# Fitting a nanobody to a basic patch on an anticodon-binding domain

How does a binder grip a surface of lysines, arginines and exposed backbone? Such groups are comfortable in water, so a binder that covers them must offer charges and hydrogen bonds in return. Here they belong to an aminoacyl-tRNA synthetase class I anticodon-binding domain-containing protein from Actinomycetes.

Target sequence: MAEFTQACVPWLTGPFPTEEERAERGYGITPPPWDADRYDPAVFAQVAELVQTRIAVLSEVPSYVDFLFTDEPVIDEASWAKASKDAGILPDVIAALRELPSWDTESLKNTVVTVGEAHGLKLGKAQAPVRVAVTGRSVGLPLFESLEVLGRERTLRRLVRLSPDAA

Starting nanobody: EVQLVESGGGVVQPGGSLRLSCVASRIDSDDYDMAWYRQTPGNQRDWLATIDDDDKLYYADSVKGRFTVSRDNAKNTVYLQMNSLRPEDTALYYCRDLQDQYWGQGTLVTVSS

Here is the predicted structure of the unmutated complex.
């Protein structure tokens, strides 16, 4: 794990090739969407194993973790178009998460399961609007592990931004 | 802690058929986009087929017409029916949950005379 994390550092912090250098090489590393001072190696360490088991190449690493190091995710339009069909769940998810005593993977998952059931949704559909709101995309790392690492304040802020107006 | 377990691989002659199974645990697979991939030595895993959470089906051109993805929600299982098998179909076959991007362990298919 320490060796994997060390190998990821150039892809997470740079230095990154310029646009001209990428053009000359015939390929390039797209810089991550965060300033280097936003990267936190302690945060990355909490998800490193999840990232390692999902990537084929190191250049894929930034896209799995960008939501952890940016203020707001860029929302993929196609992902939200599908997920927004179930976004009516979000006010109840927000309310339940505000009341959650312990911010951990199991508690987060059980909360979304319970709210989903009240809306007639299984977990896959119930978590879809949550995932897009928090990460900007419909696919990625396991959601509830991601929410634990992201934290209560940032999670709730992102959910509120995409939640339909109350009543 | 999602687990995907593939089975049904084996040795078949060219032109033969096999059905692969992927049993999911800790998720309801009908509520997720589920996909099949394969990998030959020295190559990246290639996407083959997807059954999405609305039961729409998608196939790579290389297998269209020969392979069929389906699922049995009562058994929480996704299937890949493989017909008209060719030696180039020899590979390790994987099931994948596309939302959380979990992989199964793989099941080996060998097509040889």

Residues are numbered sequentially along each chain, without an antibody numbering scheme. Every structure and every effect on binding is a computational prediction, not a measurement. Each variant is made from, and compared with, the current lead, which is initially the starting nanobody.

## The CDR1 and CDR3 loops

What happens when the binder's Asp28 goes to Glu and Gln99 to Thr? Asp28 rests against target Lys122, and Gln99 pairs its backbone with that of target Gly140. The modelled interaction gets weaker. Thr99 keeps the backbone bond, but Glu28 only grazes Lys122, and contacts with target Lys125 are lost elsewhere. A looser hold on these lysines may be responsible.

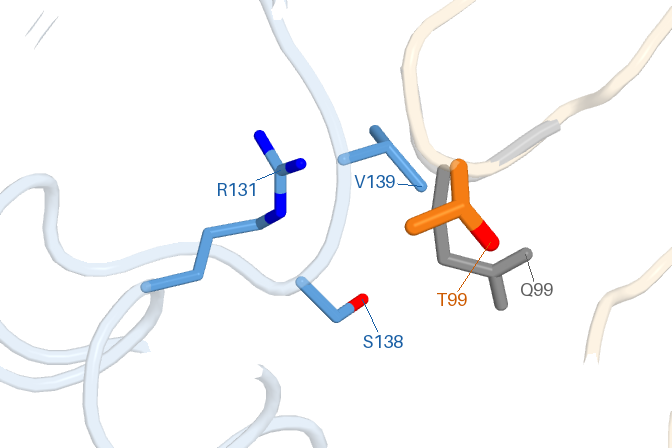
Gln99 to Thr near target Arg131, Ser138 and Val139, with the old side chain gray, the new one orange and target residues blue. Each close-up shows one of several predicted models, with close polar atoms joined by dashes; a bond that most other predictions lack is treated as absent in the text.

How about Asp33 to Lys with Gln101 to Tyr? Asp33 brushes target Lys82, while Gln101 lies against target Arg54 and hydrogen-bonds to target Tyr64. This variant's modelled interaction is much weaker. Tyr101 reaches target Val139 and Gly140 but lacks the Tyr64 bond, and Lys33 finds no lasting partner. Either the missing bond or repulsion near Lys82 could contribute.

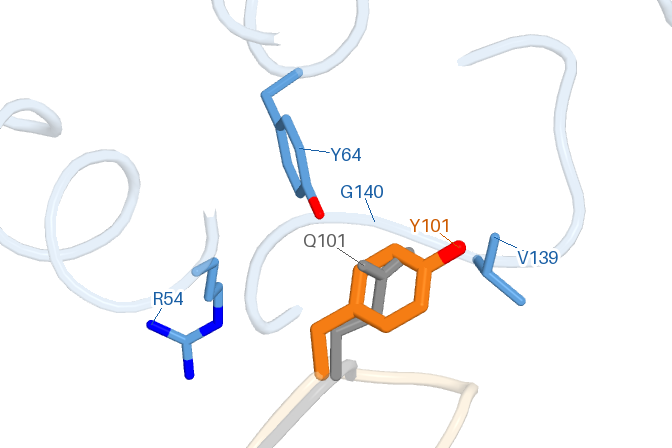
Gln101 to Tyr among target Arg54, Tyr64, Val139 and Gly140.

What follows from Asp28 to Asn and Asp100 to Trp? Asp28 touches target Lys122, and Asp100 forms a salt bridge with target Arg131 while meeting target Arg54 and Pro142. The predicted interaction weakens sharply, and the nanobody can no longer be placed reliably. A bulky ring in place of the salt bridge is a plausible cause, although the mutations are not separated.

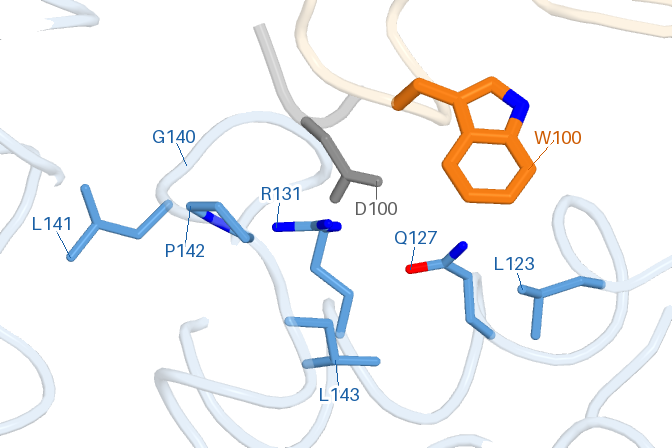
Asp100 to Trp beside target Gln127, Arg131 and Pro142.

What does Tyr32 to Phe do alone? The tyrosine covers target Gly124 and hydrogen-bonds to target Gln127. The modelled interaction becomes far weaker, leaving the binding position uncertain. Only a hydroxyl has gone, so polarity here appears to matter, though not necessarily through that particular bond.

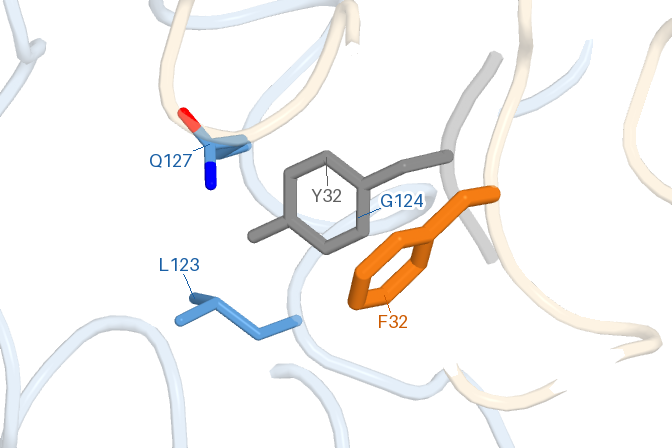
Tyr32 to Phe next to target Leu123, Gly124 and Gln127.

How does the binder respond to Tyr58 to Thr with Gln99 to Phe? Tyr58 has no stable contact with the target, and Gln99 offers its backbone bond to target Gly140. The modelled interaction gets stronger, and this variant becomes the current lead. Phe99 keeps that bond, leans on target Gly124 and adds a backbone hydrogen bond to target Arg131, while Thr58 stays unengaged. Glycine leaves room for a ring to lie close, which may explain the gain, but Thr58 could contribute indirectly.

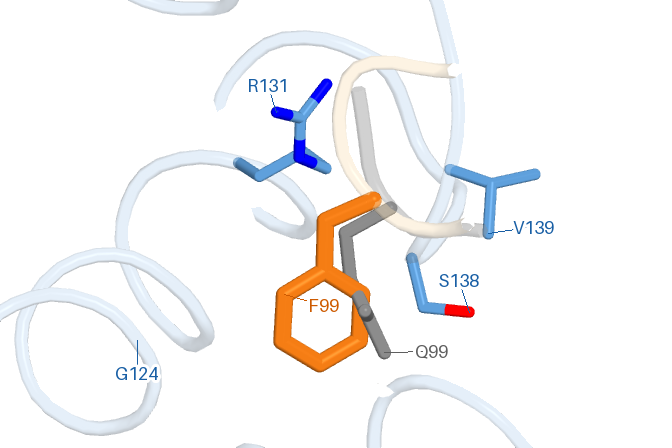
Gln99 to Phe with target Gly124, Arg131, Ser138 and Val139.

## Around target Arg131, Arg54 and Lys125

What if Phe99 returns to Gln while Asp100 goes to Tyr? Phe99 sits on target Gly124, and Asp100 both pairs with target Arg131 and hydrogen-bonds to the backbone of target Leu143. A much weaker modelled interaction results, with no dependable placement. Since the starting nanobody docks with Gln99, suspicion falls mainly on Tyr100.

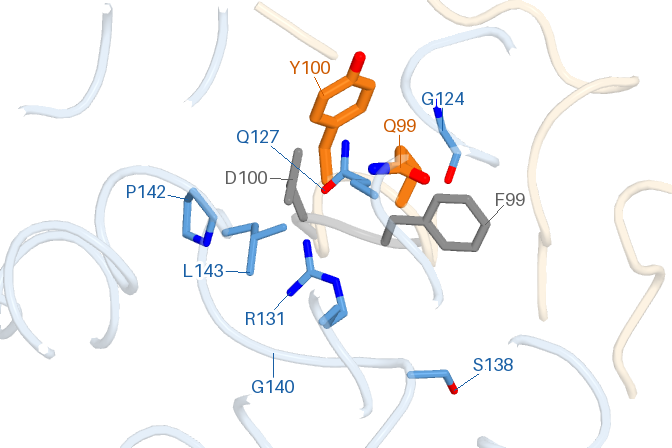
Asp100 to Tyr and Phe99 to Gln near target Gly124, Arg131 and Leu143.

What comes of adding negative charge through Leu98 to Glu and Gln101 to Asp? Leu98 skims target Val139, and Gln101 meets target Arg54 and Tyr64. The modelled interaction is essentially unchanged, so the current lead stays. Asp101 keeps the Tyr64 bond and gains a backbone bond to Arg54, while Glu98 remains peripheral. CDR1 loses contacts with target Lys122 and Gly124, so gains and losses may cancel.

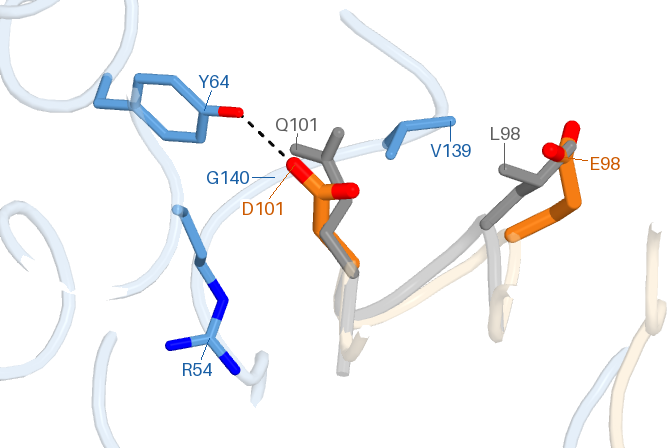
Gln101 to Asp and Leu98 to Glu with target Arg54, Tyr64 and Val139.

And Asp31 to Asn together with Tyr102 to Trp? Asp31 forms a salt bridge with target Lys125 and bonds to the backbone of target Gly124 and Lys125, while Tyr102 rests on target Pro142. The predicted interaction gets far weaker. Trp102 also reaches target Arg54, but Asn31 retains only its contact with target Lys122. The charged carboxylate probably anchors CDR1 better than an amide, although the tryptophan may share the blame.

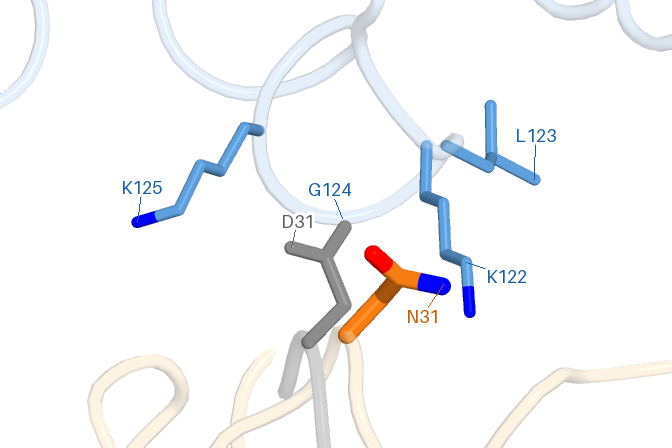
Asp31 to Asn along target Lys122, Leu123, Gly124 and Lys125.

What does a longer acid, Asp100 to Glu, change? The aspartate contacts target Arg54, Arg131, Pro142 and Leu143. The modelled interaction weakens greatly. Glu100 keeps all those partners, but neighbouring Phe99 loses its hold on target Gly124 and Arg131. The extra methylene seems to displace the loop, suggesting that length matters along with charge.

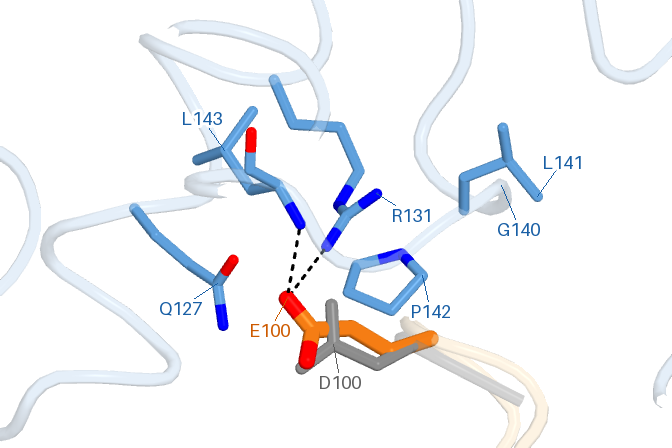
Asp100 to Glu beside target Arg131, Pro142 and Leu143.

## The rim and centre of the interface

How do Ser29 to Val and Asp55 to Gly fare? Neither binder residue touches the target consistently. The modelled interaction grows stronger, and both mutations join the current lead. The new residues make no lasting contact either. Elsewhere, Gln101 gains packing against target Val139 and Asp31 loses packing against target Lys125, shifts that do not clearly explain the gain.

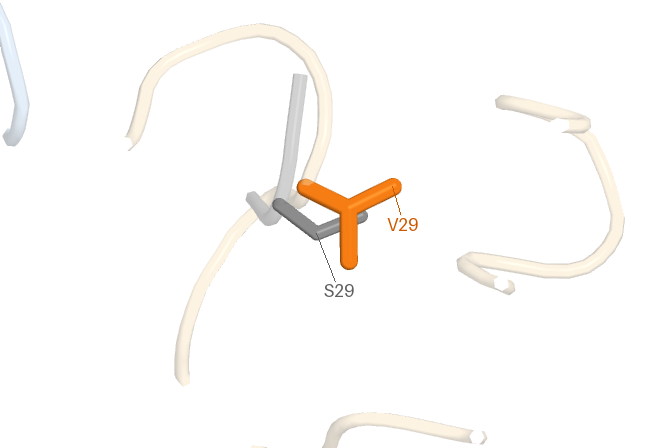
Ser29 to Val, with no target residue close enough to be drawn.

What about Asp100 to Leu, a similarly branched but nonpolar replacement for the partner of target Arg131 and Leu143? The computed interaction is much weaker, and no reliable arrangement emerges. Leucine's side chain can neither balance arginine's charge nor accept a hydrogen bond, which likely accounts for the loss.

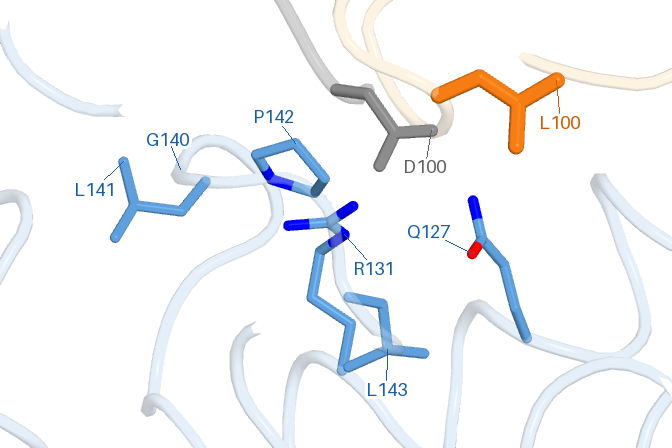
Asp100 to Leu near target Gln127, Arg131 and Leu143.

Does the picture change when Asp100 to Leu comes with Asp28 to Leu? In the current lead, these aspartates meet target Arg131 and Lys122, respectively. Again the modelled interaction gets far weaker and the placement is uncertain. Leu100 alone has that effect, so little can be learned about Leu28.

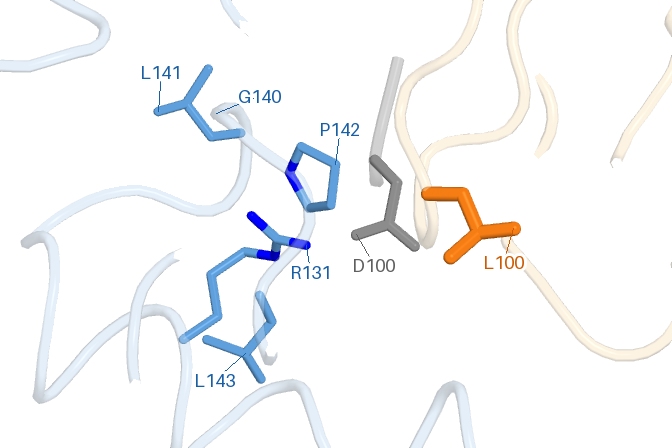
Asp100 to Leu with target Arg131, Gly140 and Pro142.

Where do Asp28 to Ile and Tyr32 to Lys take the design? Asp28 lies against target Lys122, and Tyr32 against target Gly124, now without its bond to target Gln127. The modelled interaction weakens. Neither replacement holds the target, and Asp31 loses its salt bridge and its bonds to the target backbone. The original residues may help position Asp31, and a lysine may be unwelcome so near the target's own.

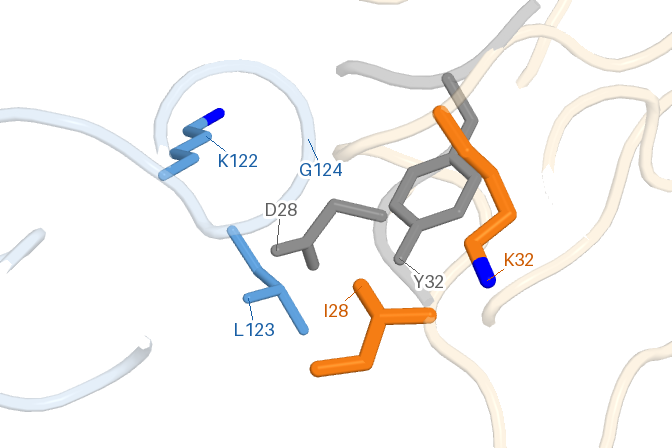
Tyr32 to Lys and Asp28 to Ile by target Lys122, Leu123 and Gly124.

What is the effect of Asp33 to Lys with Phe99 to His? Asp33 lightly touches target Lys82, and Phe99 meets target Gly124, Arg131 and Gly140. The result is a weaker modelled interaction. His99 keeps only the Gly140 backbone bond, Lys33 is unengaged, and CDR2 loses salt bridges to target Lys82 and Lys125. Both the more polar ring and the reversed charge are plausible causes.

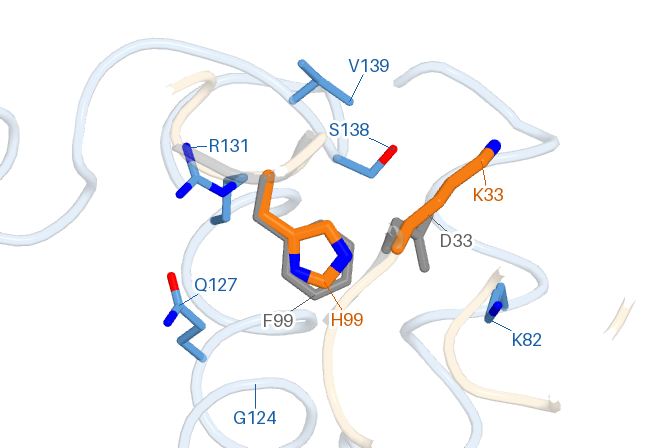
Phe99 to His and Asp33 to Lys with target Lys82, Gly124 and Arg131.

How does Gln101 to Ser play out? The glutamine now spreads across target Arg54, Tyr64, Val139 and Gly140, hydrogen-bonding to Tyr64. The modelled interaction gets stronger, making this variant the current lead. Ser101 gives up the Tyr64 bond, but bonds to the Gly140 backbone and, through its own backbone, to Arg54. Binder Asp28 and Asp33 also gain salt bridges to target Lys122 and Lys82. A small polar side chain may let the loop seat more closely.

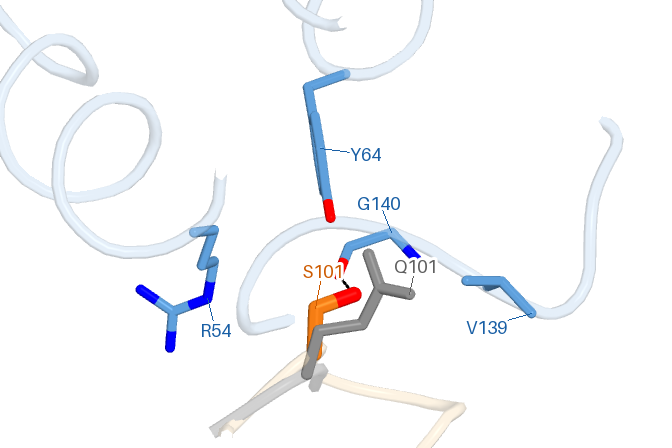
Gln101 to Ser among target Arg54, Tyr64, Val139 and Gly140.

## The whole interface

The best design overall carries Ser29 to Val, Asp55 to Gly, Tyr58 to Thr, Gln99 to Phe and Gln101 to Ser. Its modelled interaction is far stronger than the starting nanobody's, and its interface is confidently predicted.

Final sequence: EVQLVESGGGVVQPGGSLRLSCVASRIDVDDYDMAWYRQTPGNQRDWLATIDDDGKLTYADSVKGRFTVSRDNAKNTVYLQMNSLRPEDTALYYCRDLFDSYWGQGTLVTVSS

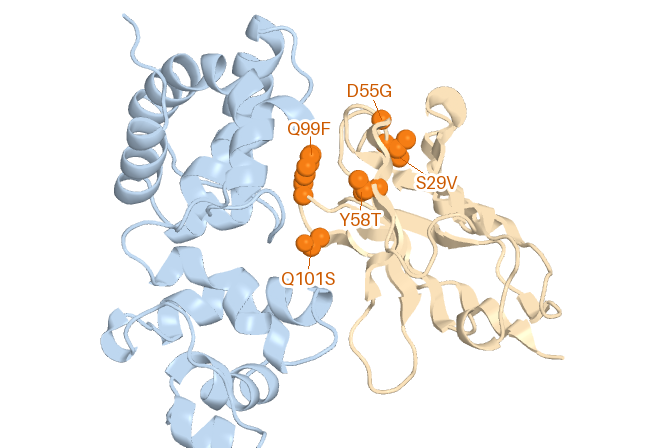
The final complex, with the target pale blue, the binder pale orange and side chains that differ from the start as orange spheres.

The predictions favor an acidic face opposite the target's lysines. Binder Asp31 holds target Lys125 and the adjoining backbone, supported by binder Asp28, Asp33 and Asp52 to Asp54. In CDR3 they favor a short acid, Asp100, against target Arg131, with a small polar serine at 101. Target Gly124 is covered by binder Tyr32 and Phe99, although the benefit of Phe99 is never isolated.

The changes to avoid, by these predictions, are lengthening Asp100 or removing its charge, and stripping the hydroxyl from Tyr32. Paired mutations also caution against neutralizing Asp31 or putting lysine at binder positions 32 and 33. This site appears to want negative charge at the proper reach, with room for hydrogen bonds to its exposed backbone.